Mutating a minibinder against a UspA domain protein

The target is a UspA domain protein from Methanosarcinaceae.

Target sequence: MAEIACSDIYKKILIATDGSENSKKAVQSGIELASCTGADVYAVYVVSTRSRFGGIPQRGGDWIQTIKSDLEEEGKKALDDAKKDAEEKGVNIETAIIEGHPANEIIDYADKNGADLIVIGTLGKTGVNKFLLGSVAQNVVAHANSKVLVVRD

Starting binder sequence: SLPPDTYFNPDSRTKSFLRNGILVLIDEQGNVPKEFDSEDVRIGFENFMAAKKAGAPEEVVLKHAYALLRALLEFLNEEAEKQEEQQEQQQHQ

Co-folded model of the target and the binder:
């Protein structure tokens, strides 16, 4: 009786999150879709850096490293929550924290792991987070080699 | 001589406050203050401090804290990019 009700149209789903409320909805939707389709999940927390265009500047001290460390703790919490949700729904999940140019790193991680679908949140309307989600989602849609599901709200 | 609305971060052991609308971060020793001249950073700090003063639930305070941290990181990323562009221009002159 534990037969898959949906077709196996997705085998590997990558879900990207930055810990924002918009991306939490993307995580929930991606896990629900994986549960329905029997797909495995790769969930990634993205810490945005400019490492592809230069290193962390030494003249500003280690402020980038300090702030990255604090955000990595948010990432750990968000990914632990995703693990719990996936386990409750019987979904296989692997998690990772990545840093770099977010769109490029998401696309590269999806290609490296053979993801069939990338699930991401979209731009929130608040100014504080607009540059992290809006431009990332736009670039992933434009340049990904897989299907992309953009989750709003 | 820190302003009355100074936030002490117990994890990073840093201090932060607004001076003329600009967020200033100081390390544990009080050395090398860093100024973050960004509207997103100012708004993020104001939202965070307002939530703490209002006694908002911890989840809400953390939401604002993380939003502020993302704004700080974006400022530093933009600053680093500008410095790389400036160095490249000087090398080509």
């Amino acid at each position: 009786m534990a037969e898959i009700a949906c077709s196996d149209i997705y085998k590997k789903i990558l879900i990207a999150t930055d810990g924002s409320e918009n991306s939490k909805k993307a995580v929930q939707s991606g896990i629900e879709l994986a549960s329905c389709t029997g797909a495995d999940v790769y969930a990634v927390y993205v810490v945005s850096t400019r490492s592809r265009f230069g290193g962390i500047p030494q003249r500003g001290g280690d402020w980038i490293q300090t702030i990255k460390s604090d955000l990595e703790e948010e990432g750990k919490k968000a990914l632990d929550d995703a693990k719990k949700d996936a386990e409750e729904k019987g979904v296989n999940i692997e998690t990772a924290i990545i840093e770099g140019h977010p769109a490029n790193e998401i696309i590269d991680y999806a290609d490296k792991n053979g993801a069939d679908l990338i699930v991401i949140g979209t731009l929130g309307k608040t100014g504080v987070n607009k540059f992290l989600l809006g431009s990332v989602a736009q670039n992933v849609v434009a340049h990904a080699n897989s299907k992309v599901l953009v989750v709003r709200d | 001589s820190l302003p009355p609305d100074t936030y002490f971060n117990p994890d990073s052991r840093t201090k932060s406050f607004l001076r003329n609308g600009i967020l200033v971060l100081i390390d544990e020793q009080g050395n090398v203050p860093k100024e973050f001249d960004s509207e997103d950073v100012r708004i993020g700090f104001e939202n965070f401090m307002a939530a703490k003063k209002a006694g908002a639930p911890e989840e809400v305070v953390l939401k604002h804290a993380y939003a502020l941290l993302r704004a700080l990181l974006e400022f530093l990323n933009e600053e680093a990019e500008k410095q790389e562009e400036q160095q490249e221009q000087q090398q080509h002159q």

All structures here are computed, so every effect on binding is a prediction rather than a measurement.

Problem: L72, in the binder's second helix, rests against target I67. Would L72M strengthen the binder's predicted grip?

Solution: No, the predicted grip weakens sharply, and the candidate has no reliable placement on the target. Methionine is longer and more flexible than leucine, and may fit poorly in this particular setting.

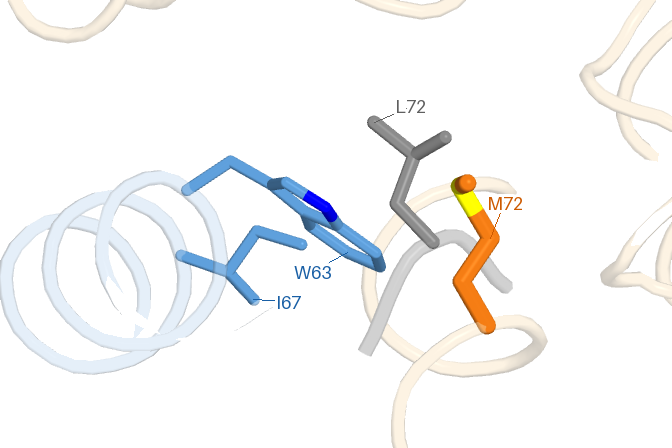
L72M beside target W63 and I67, with the old side chain gray, the new one orange and target residues blue. These views use one predicted model apiece and draw its polar contacts as dashes; a bond that most other predictions lack is treated as absent in the text.

Problem: In the same helix, L69 touches target I67, D70 and L71, L73 touches target I67 and L71, and E84 grazes target F53. Suppose we swap in L69W, L73V and E84K. Is that an upgrade?

Solution: No, it is a large predicted downgrade, with no dependable bound arrangement. Enlarging one leucine and shrinking another may spoil the hydrophobic fit, though no mutation is tested alone.

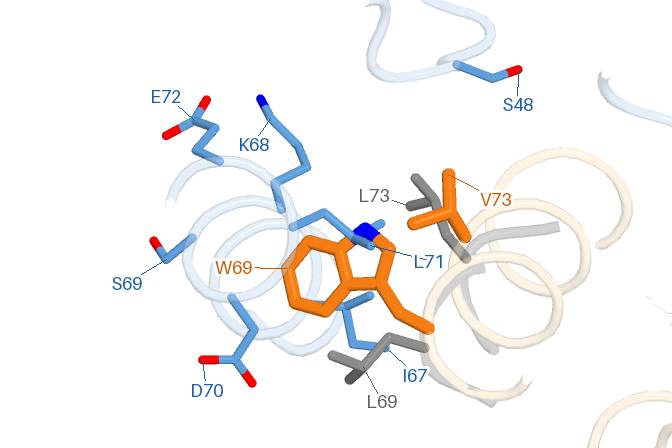
L69W and L73V near target I67, D70 and L71.

Problem: Binder L72 and L73 both meet target I67, and L73 also meets target L71. D40, in the binder's first helix, has no steady partner. If the binder carried D40Y, L72I and L73A, would binding get stronger?

Solution: No, it is predicted to weaken greatly, and the docking becomes uncertain. One possible cause is that alanine leaves empty much of the space leucine fills.

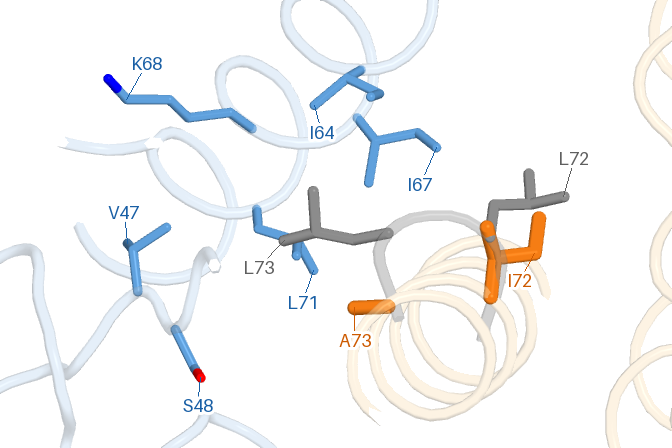
L72I and L73A with target I64, I67 and L71.

Problem: K34, on the binder's fourth strand, lies against target W63. What does K34N do to binding?

Solution: It severely impairs predicted binding, and no convincing complex emerges. Lysine's long carbon chain can lie along a tryptophan ring, whereas asparagine is probably too short and polar to do so.

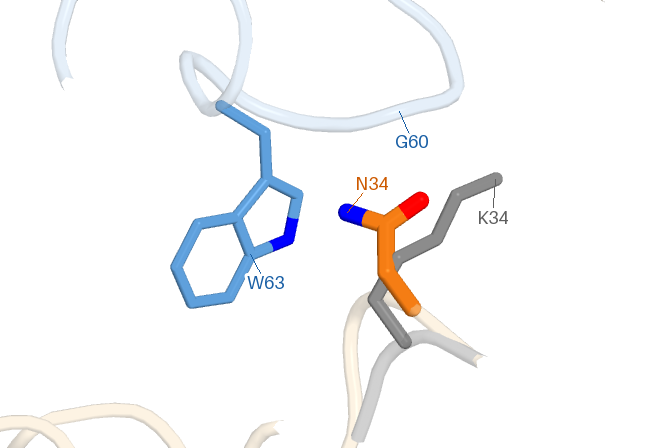
K34N near target G60 and W63.

Problem: Binder I26, on the third strand, brushes target W63, while first-helix I43 makes no lasting contact. Binder E74, in the second helix, forms a salt bridge with target R50. Imagine adding I26M, I43L and E74Q. How would affinity compare?

Solution: Predicted affinity is much lower, and the binder's position is unresolved. Glutamine lacks the charge that pairs with arginine, a plausible cost, although the other mutations may contribute.

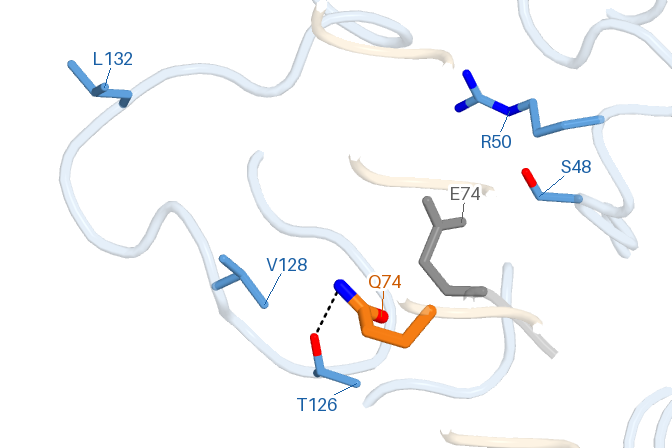
Binder E74Q with target S48, R50 and T126.

Problem: Binder N77, in the second helix, hydrogen bonds to the backbone of target S48 and touches target T49 and R50. Binder Q83, further along, skims target R59, and binder I43 has no regular contact. Would I43E, N77E and Q83E tighten the grip?

Solution: No, the modelled grip is weaker, with no trustworthy placement. Asparagine can donate a hydrogen bond and charged glutamate cannot, which may account for part of the loss.

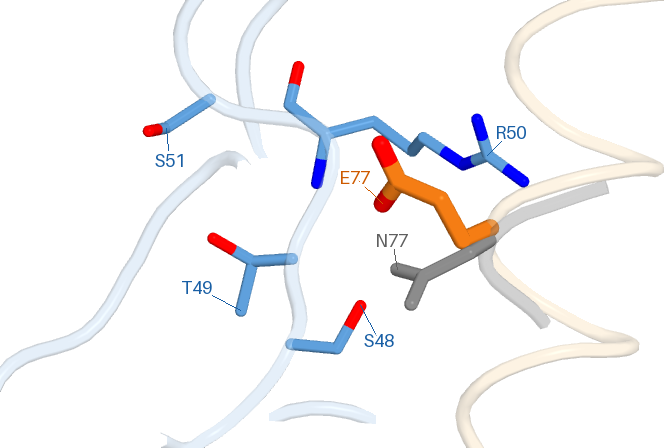
N77E beside target S48, T49 and R50.

Problem: Return to binder E74 and its salt bridge with target R50. Suppose we make only E74D. Would that be an upgrade?

Solution: No, a predicted downgrade, and the bound geometry is uncertain. Aspartate keeps the charge but is one carbon shorter, suggesting that reach matters here.

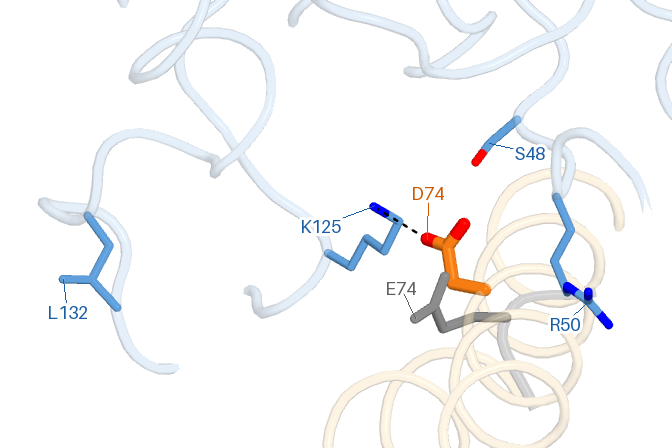
Binder E74D near target S48, R50 and K125.

Problem: Binder A67 sits in the second helix without consistently touching the target. If it became threonine, A67T, would binding get stronger?

Solution: No, computed binding is far weaker, and no clear docking emerges. The contacts do not explain this. Threonine branches close to the backbone and may strain the helix or crowd its neighbours.

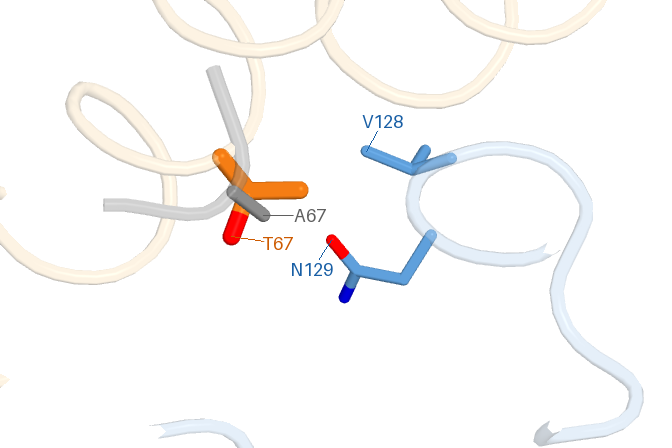
A67T with target V128 and N129.

Problem: Binder L69 meets target I67, D70 and L71, binder N77 engages target S48 through R50, and binder Q83 grazes target R59. What do L69Q, N77F and Q83E do to binding?

Solution: They badly impair predicted binding, leaving the complex ill defined. A polar group replaces a hydrophobic contact and a bulky ring replaces a hydrogen-bonding amide, so either mismatch could be responsible.

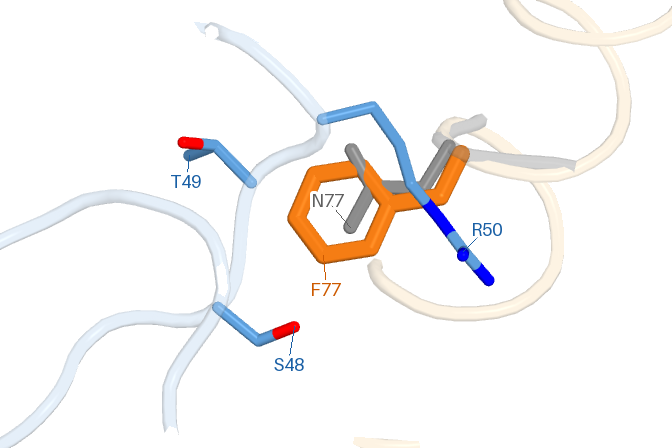
N77F alongside target S48, T49 and R50.

Problem: The current lead is still the starting design, whose second-helix A65 has no steady target contact. Imagine a candidate differing only by A65Y. How would its affinity compare?

Solution: Predicted affinity is much higher, and this becomes the current lead. Y65 lies against target D70 and hydrogen bonds to it. The binder shifts, bringing its F36 to target W63, Y66 to target D70 and R70 closer against target D18. Binder T14, L69 and R70 lose contact with target W63, D70 and L71, respectively. Tyrosine probably spans a gap that alanine cannot, helping to settle the new arrangement.

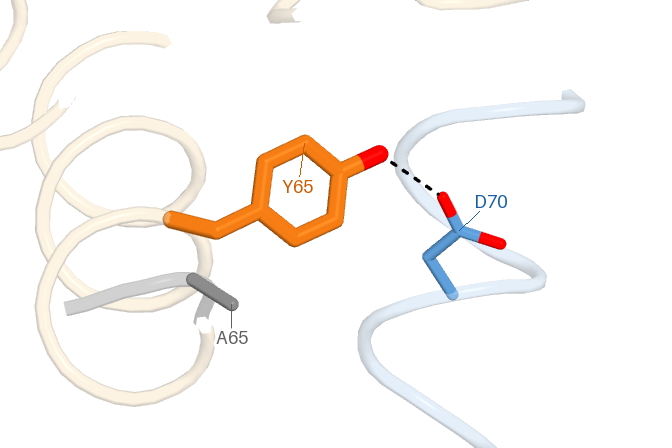
A65Y next to target D70.

Problem: With Y65 carried forward, consider binder E28, a loop residue with no regular target partner. Would E28W strengthen the grip?

Solution: No, the predicted grip is far weaker. Tryptophan finds no partner either, the binder moves, and its E78 loses a salt bridge to target K125. The effect appears indirect.

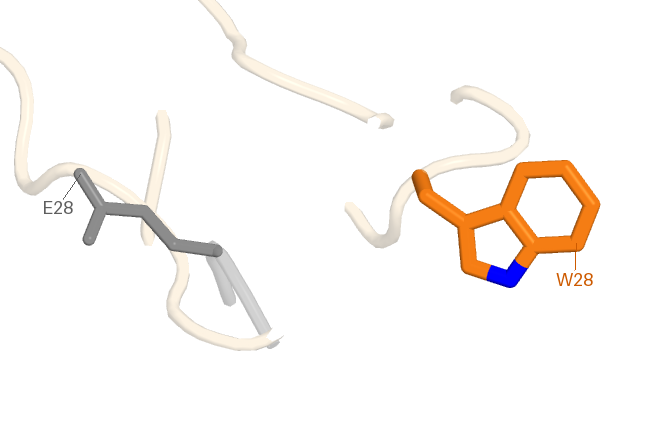
E28W on the binder, with no target residue near enough to draw.

Problem: Binder R70, in the second helix, touches target D18 and S20 and forms a salt bridge with target E74. Binder D40 brushes target K125 and T126, and binder A80 brushes target R50. Suppose we introduce D40W, R70Y and A80E. Is that an upgrade?

Solution: No, a predicted downgrade. Y70 hydrogen bonds to target Y45 and meets target L71 and K125, W40 has no steady contact, and E80 only skims target S51 through F53. The binder shifts and its E78 bridge to target K125 breaks. Losing a positive charge between acidic target residues may outweigh the new contacts.

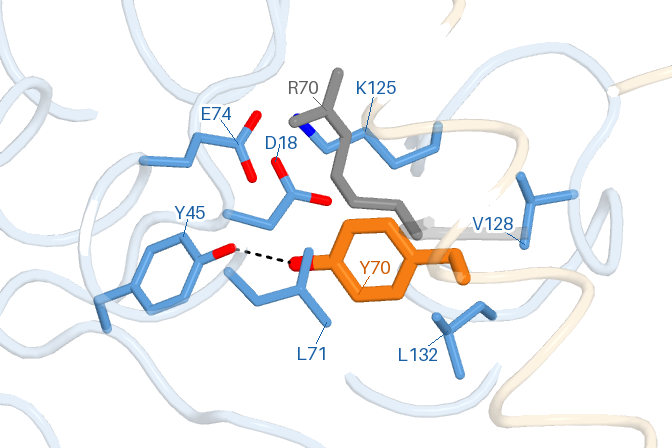
R70Y among target D18, Y45, L71, E74 and K125.

Problem: Binder P10, in a loop, touches target W63 and T66, and its backbone hydrogen bonds to T66. Binder A67 has no steady partner, and binder Q83 now grazes target R52. With P10Q, A67H and Q83E, would binding get stronger?

Solution: No, it is expected to weaken. The binder repositions, and none of the new residues holds a target contact. Losing proline's contacts and rigidity may matter, as may enlarging A67 again.

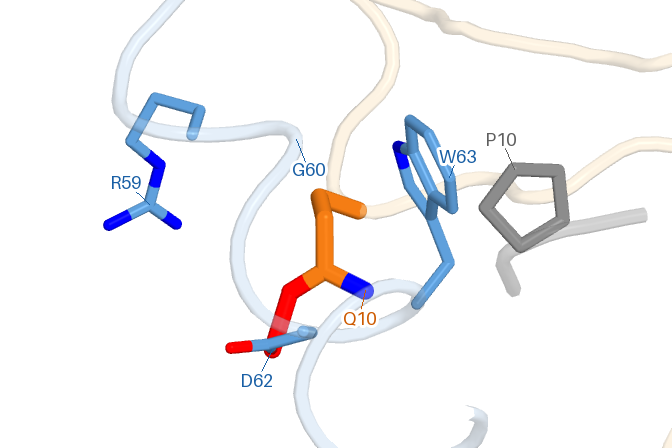
P10Q with target R59, G60, D62 and W63.

Problem: Binder L25 and K34, on the third and fourth strands, both lean on target W63, while binder Q83 only just reaches target R52. What do L25M, K34R and Q83N do to binding?

Solution: They enhance predicted binding, and all pass into the current lead. M25 and R34 still meet W63, and N83 has no lasting contact. A shift brings binder S12 against target W63 and T66, but also puts binder D11 near the similarly charged target D70. A better fit around the tryptophan is plausible, though no single mutation can take credit.

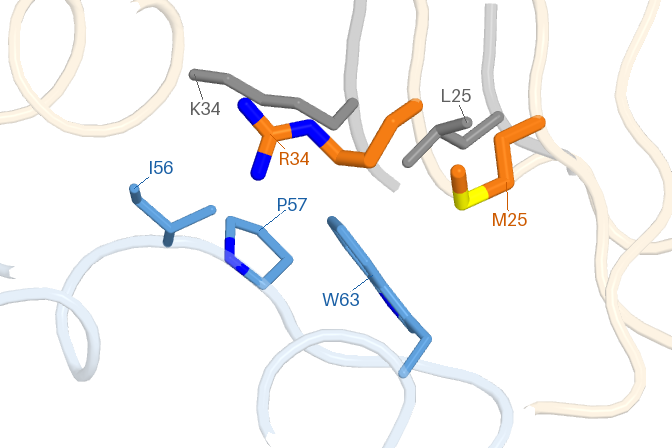
L25M and K34R near target I56, P57 and W63.

Problem: Binder loop residue D11 sits near target D70, and binder R34 lies on target W63. Binder R70 hydrogen bonds to the backbone of target D18, touches target S20 and pairs with target E74. Imagine D11S, R34K and R70M together. How would affinity compare?

Solution: Predicted affinity is much lower. S11 hydrogen bonds to target E73, K34 stays on W63, and M70 meets target L71. As the binder shifts, its N9 gains a hydrogen bond to target D70 and its E84 bonds to target S51 and R52. However, its S12 and F36 leave W63, and S12 also leaves target T66. Losing R70's charge and hydrogen bond is a likely cost, consistent with the R70Y candidate, though neither isolates it.

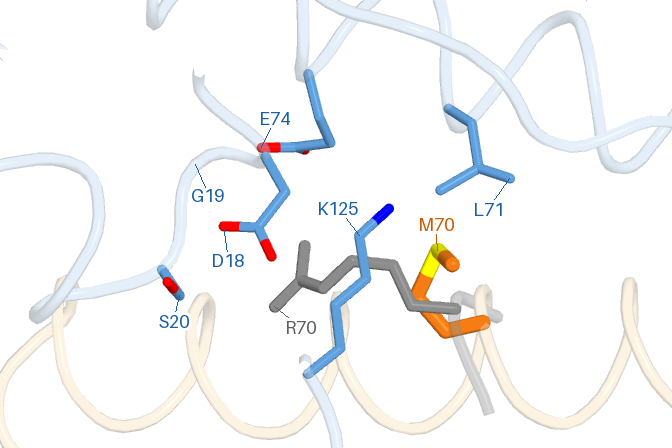
R70M with target D18, S20, L71 and E74.

Problem: On the binder's fourth strand, P33 has no steady partner and R34 touches target W63. Binder L72 rests on target I67. Would P33L, R34K and L72M strengthen the grip?

Solution: Yes, the predicted grip strengthens, and this becomes the current lead. L33 reaches target R59 and G60, while K34 and M72 keep their predecessors' partners. Binder E81 settles against target R50, binder E84 trades a salt bridge with target R52 for a hydrogen bond to target S51, and binder L73 leaves target I67. The added loop contact from L33 may drive the gain. Notice that L72M, damaging alone in the starting design, is accommodated in this context.

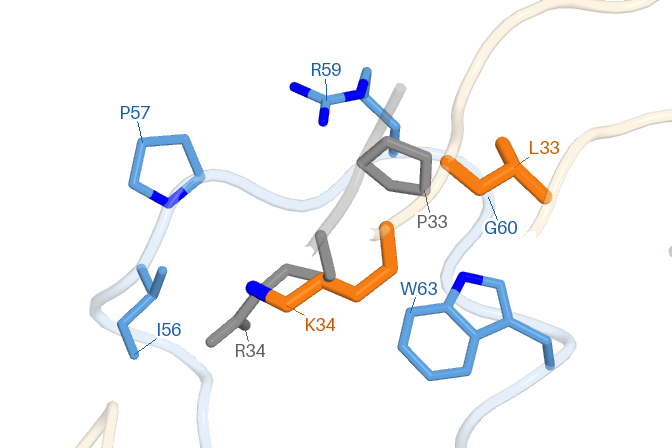
P33L and R34K beside target R59, G60 and W63.

Problem: Binder D40 makes only glancing contact with target K125. Suppose we swap in D40E. Would that be an upgrade?

Solution: No, the prediction is more of a wash, and the current lead stays. E40 still only grazes K125, and binder K63 loses its packing against target E21. The extra length apparently buys no useful interaction.

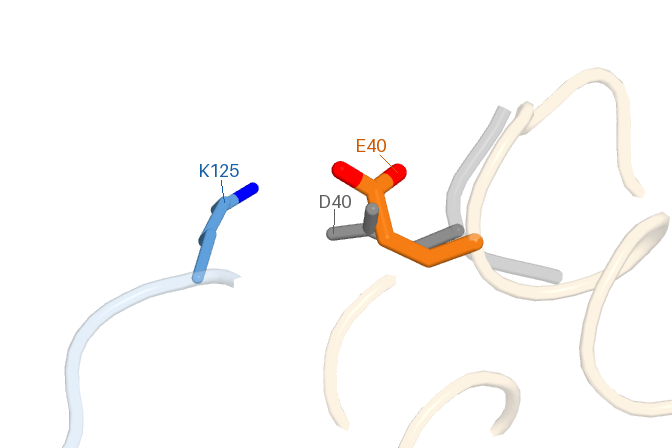
D40E near target K125.

Problem: Binder V32, in a loop, skims target R59, and binder Y65 hydrogen bonds to target D70. Binder N77 hydrogen bonds to target S48 and R50 and touches target F53. If the binder carried V32E, Y65R and N77S, would binding get stronger?

Solution: No, modelled binding weakens. R65 forms a salt bridge with D70, but E32 has no steady partner and S77 scarcely reaches S48 and R50. Binder R70 and L73 regain target L71 and I67, while binder L73, E74 and E84 lose their links to target F53, R50 and S51, respectively. Serine may be too short to secure this loop, although losing the tyrosine could also count.

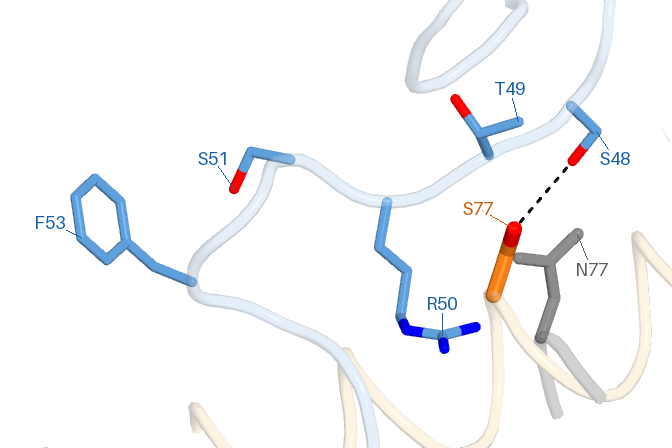
N77S with target S48, R50, S51 and F53.

The best design overall carries L25M, P33L, A65Y, L72M and Q83N, with lysine restored at position 34. Its interface is modelled with confidence, and it is predicted to bind far better than the start.

Final sequence: SLPPDTYFNPDSRTKSFLRNGILVMIDEQGNVLKEFDSEDVRIGFENFMAAKKAGAPEEVVLKHYYALLRAMLEFLNEEAEKNEEQQEQQQHQ

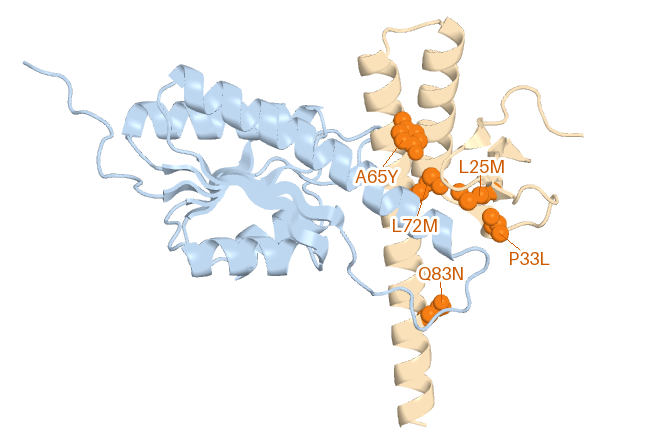
The final complex, with the target pale blue, the binder pale orange and side chains that differ from the start shown as orange spheres.

So what does this target want? The predictions favor a binder helix with hydrophobic side chains at 69, 72, 73 and 76, covering target F53, W63, I64, I67 and L71. They favor tyrosine at binder 65 to reach target D70, the one gain traced to a single mutation. Around target W63 they favor long or hydrophobic side chains, namely binder M25, F36 and lysine or arginine at 34, with binder L33 against the neighbouring target loop.

Among polar contacts, they favor arginine at binder 70 for target D18 and E74, glutamates at binder 74 and 81 for target R50, and asparagine at binder 77 for the backbone of target S48 and R50. They argue against shortening binder 34 or 74, enlarging 67, or placing tryptophan at 28. Less directly, since those mutations come in groups, they also discourage replacing binder L69, R70, L73 or N77.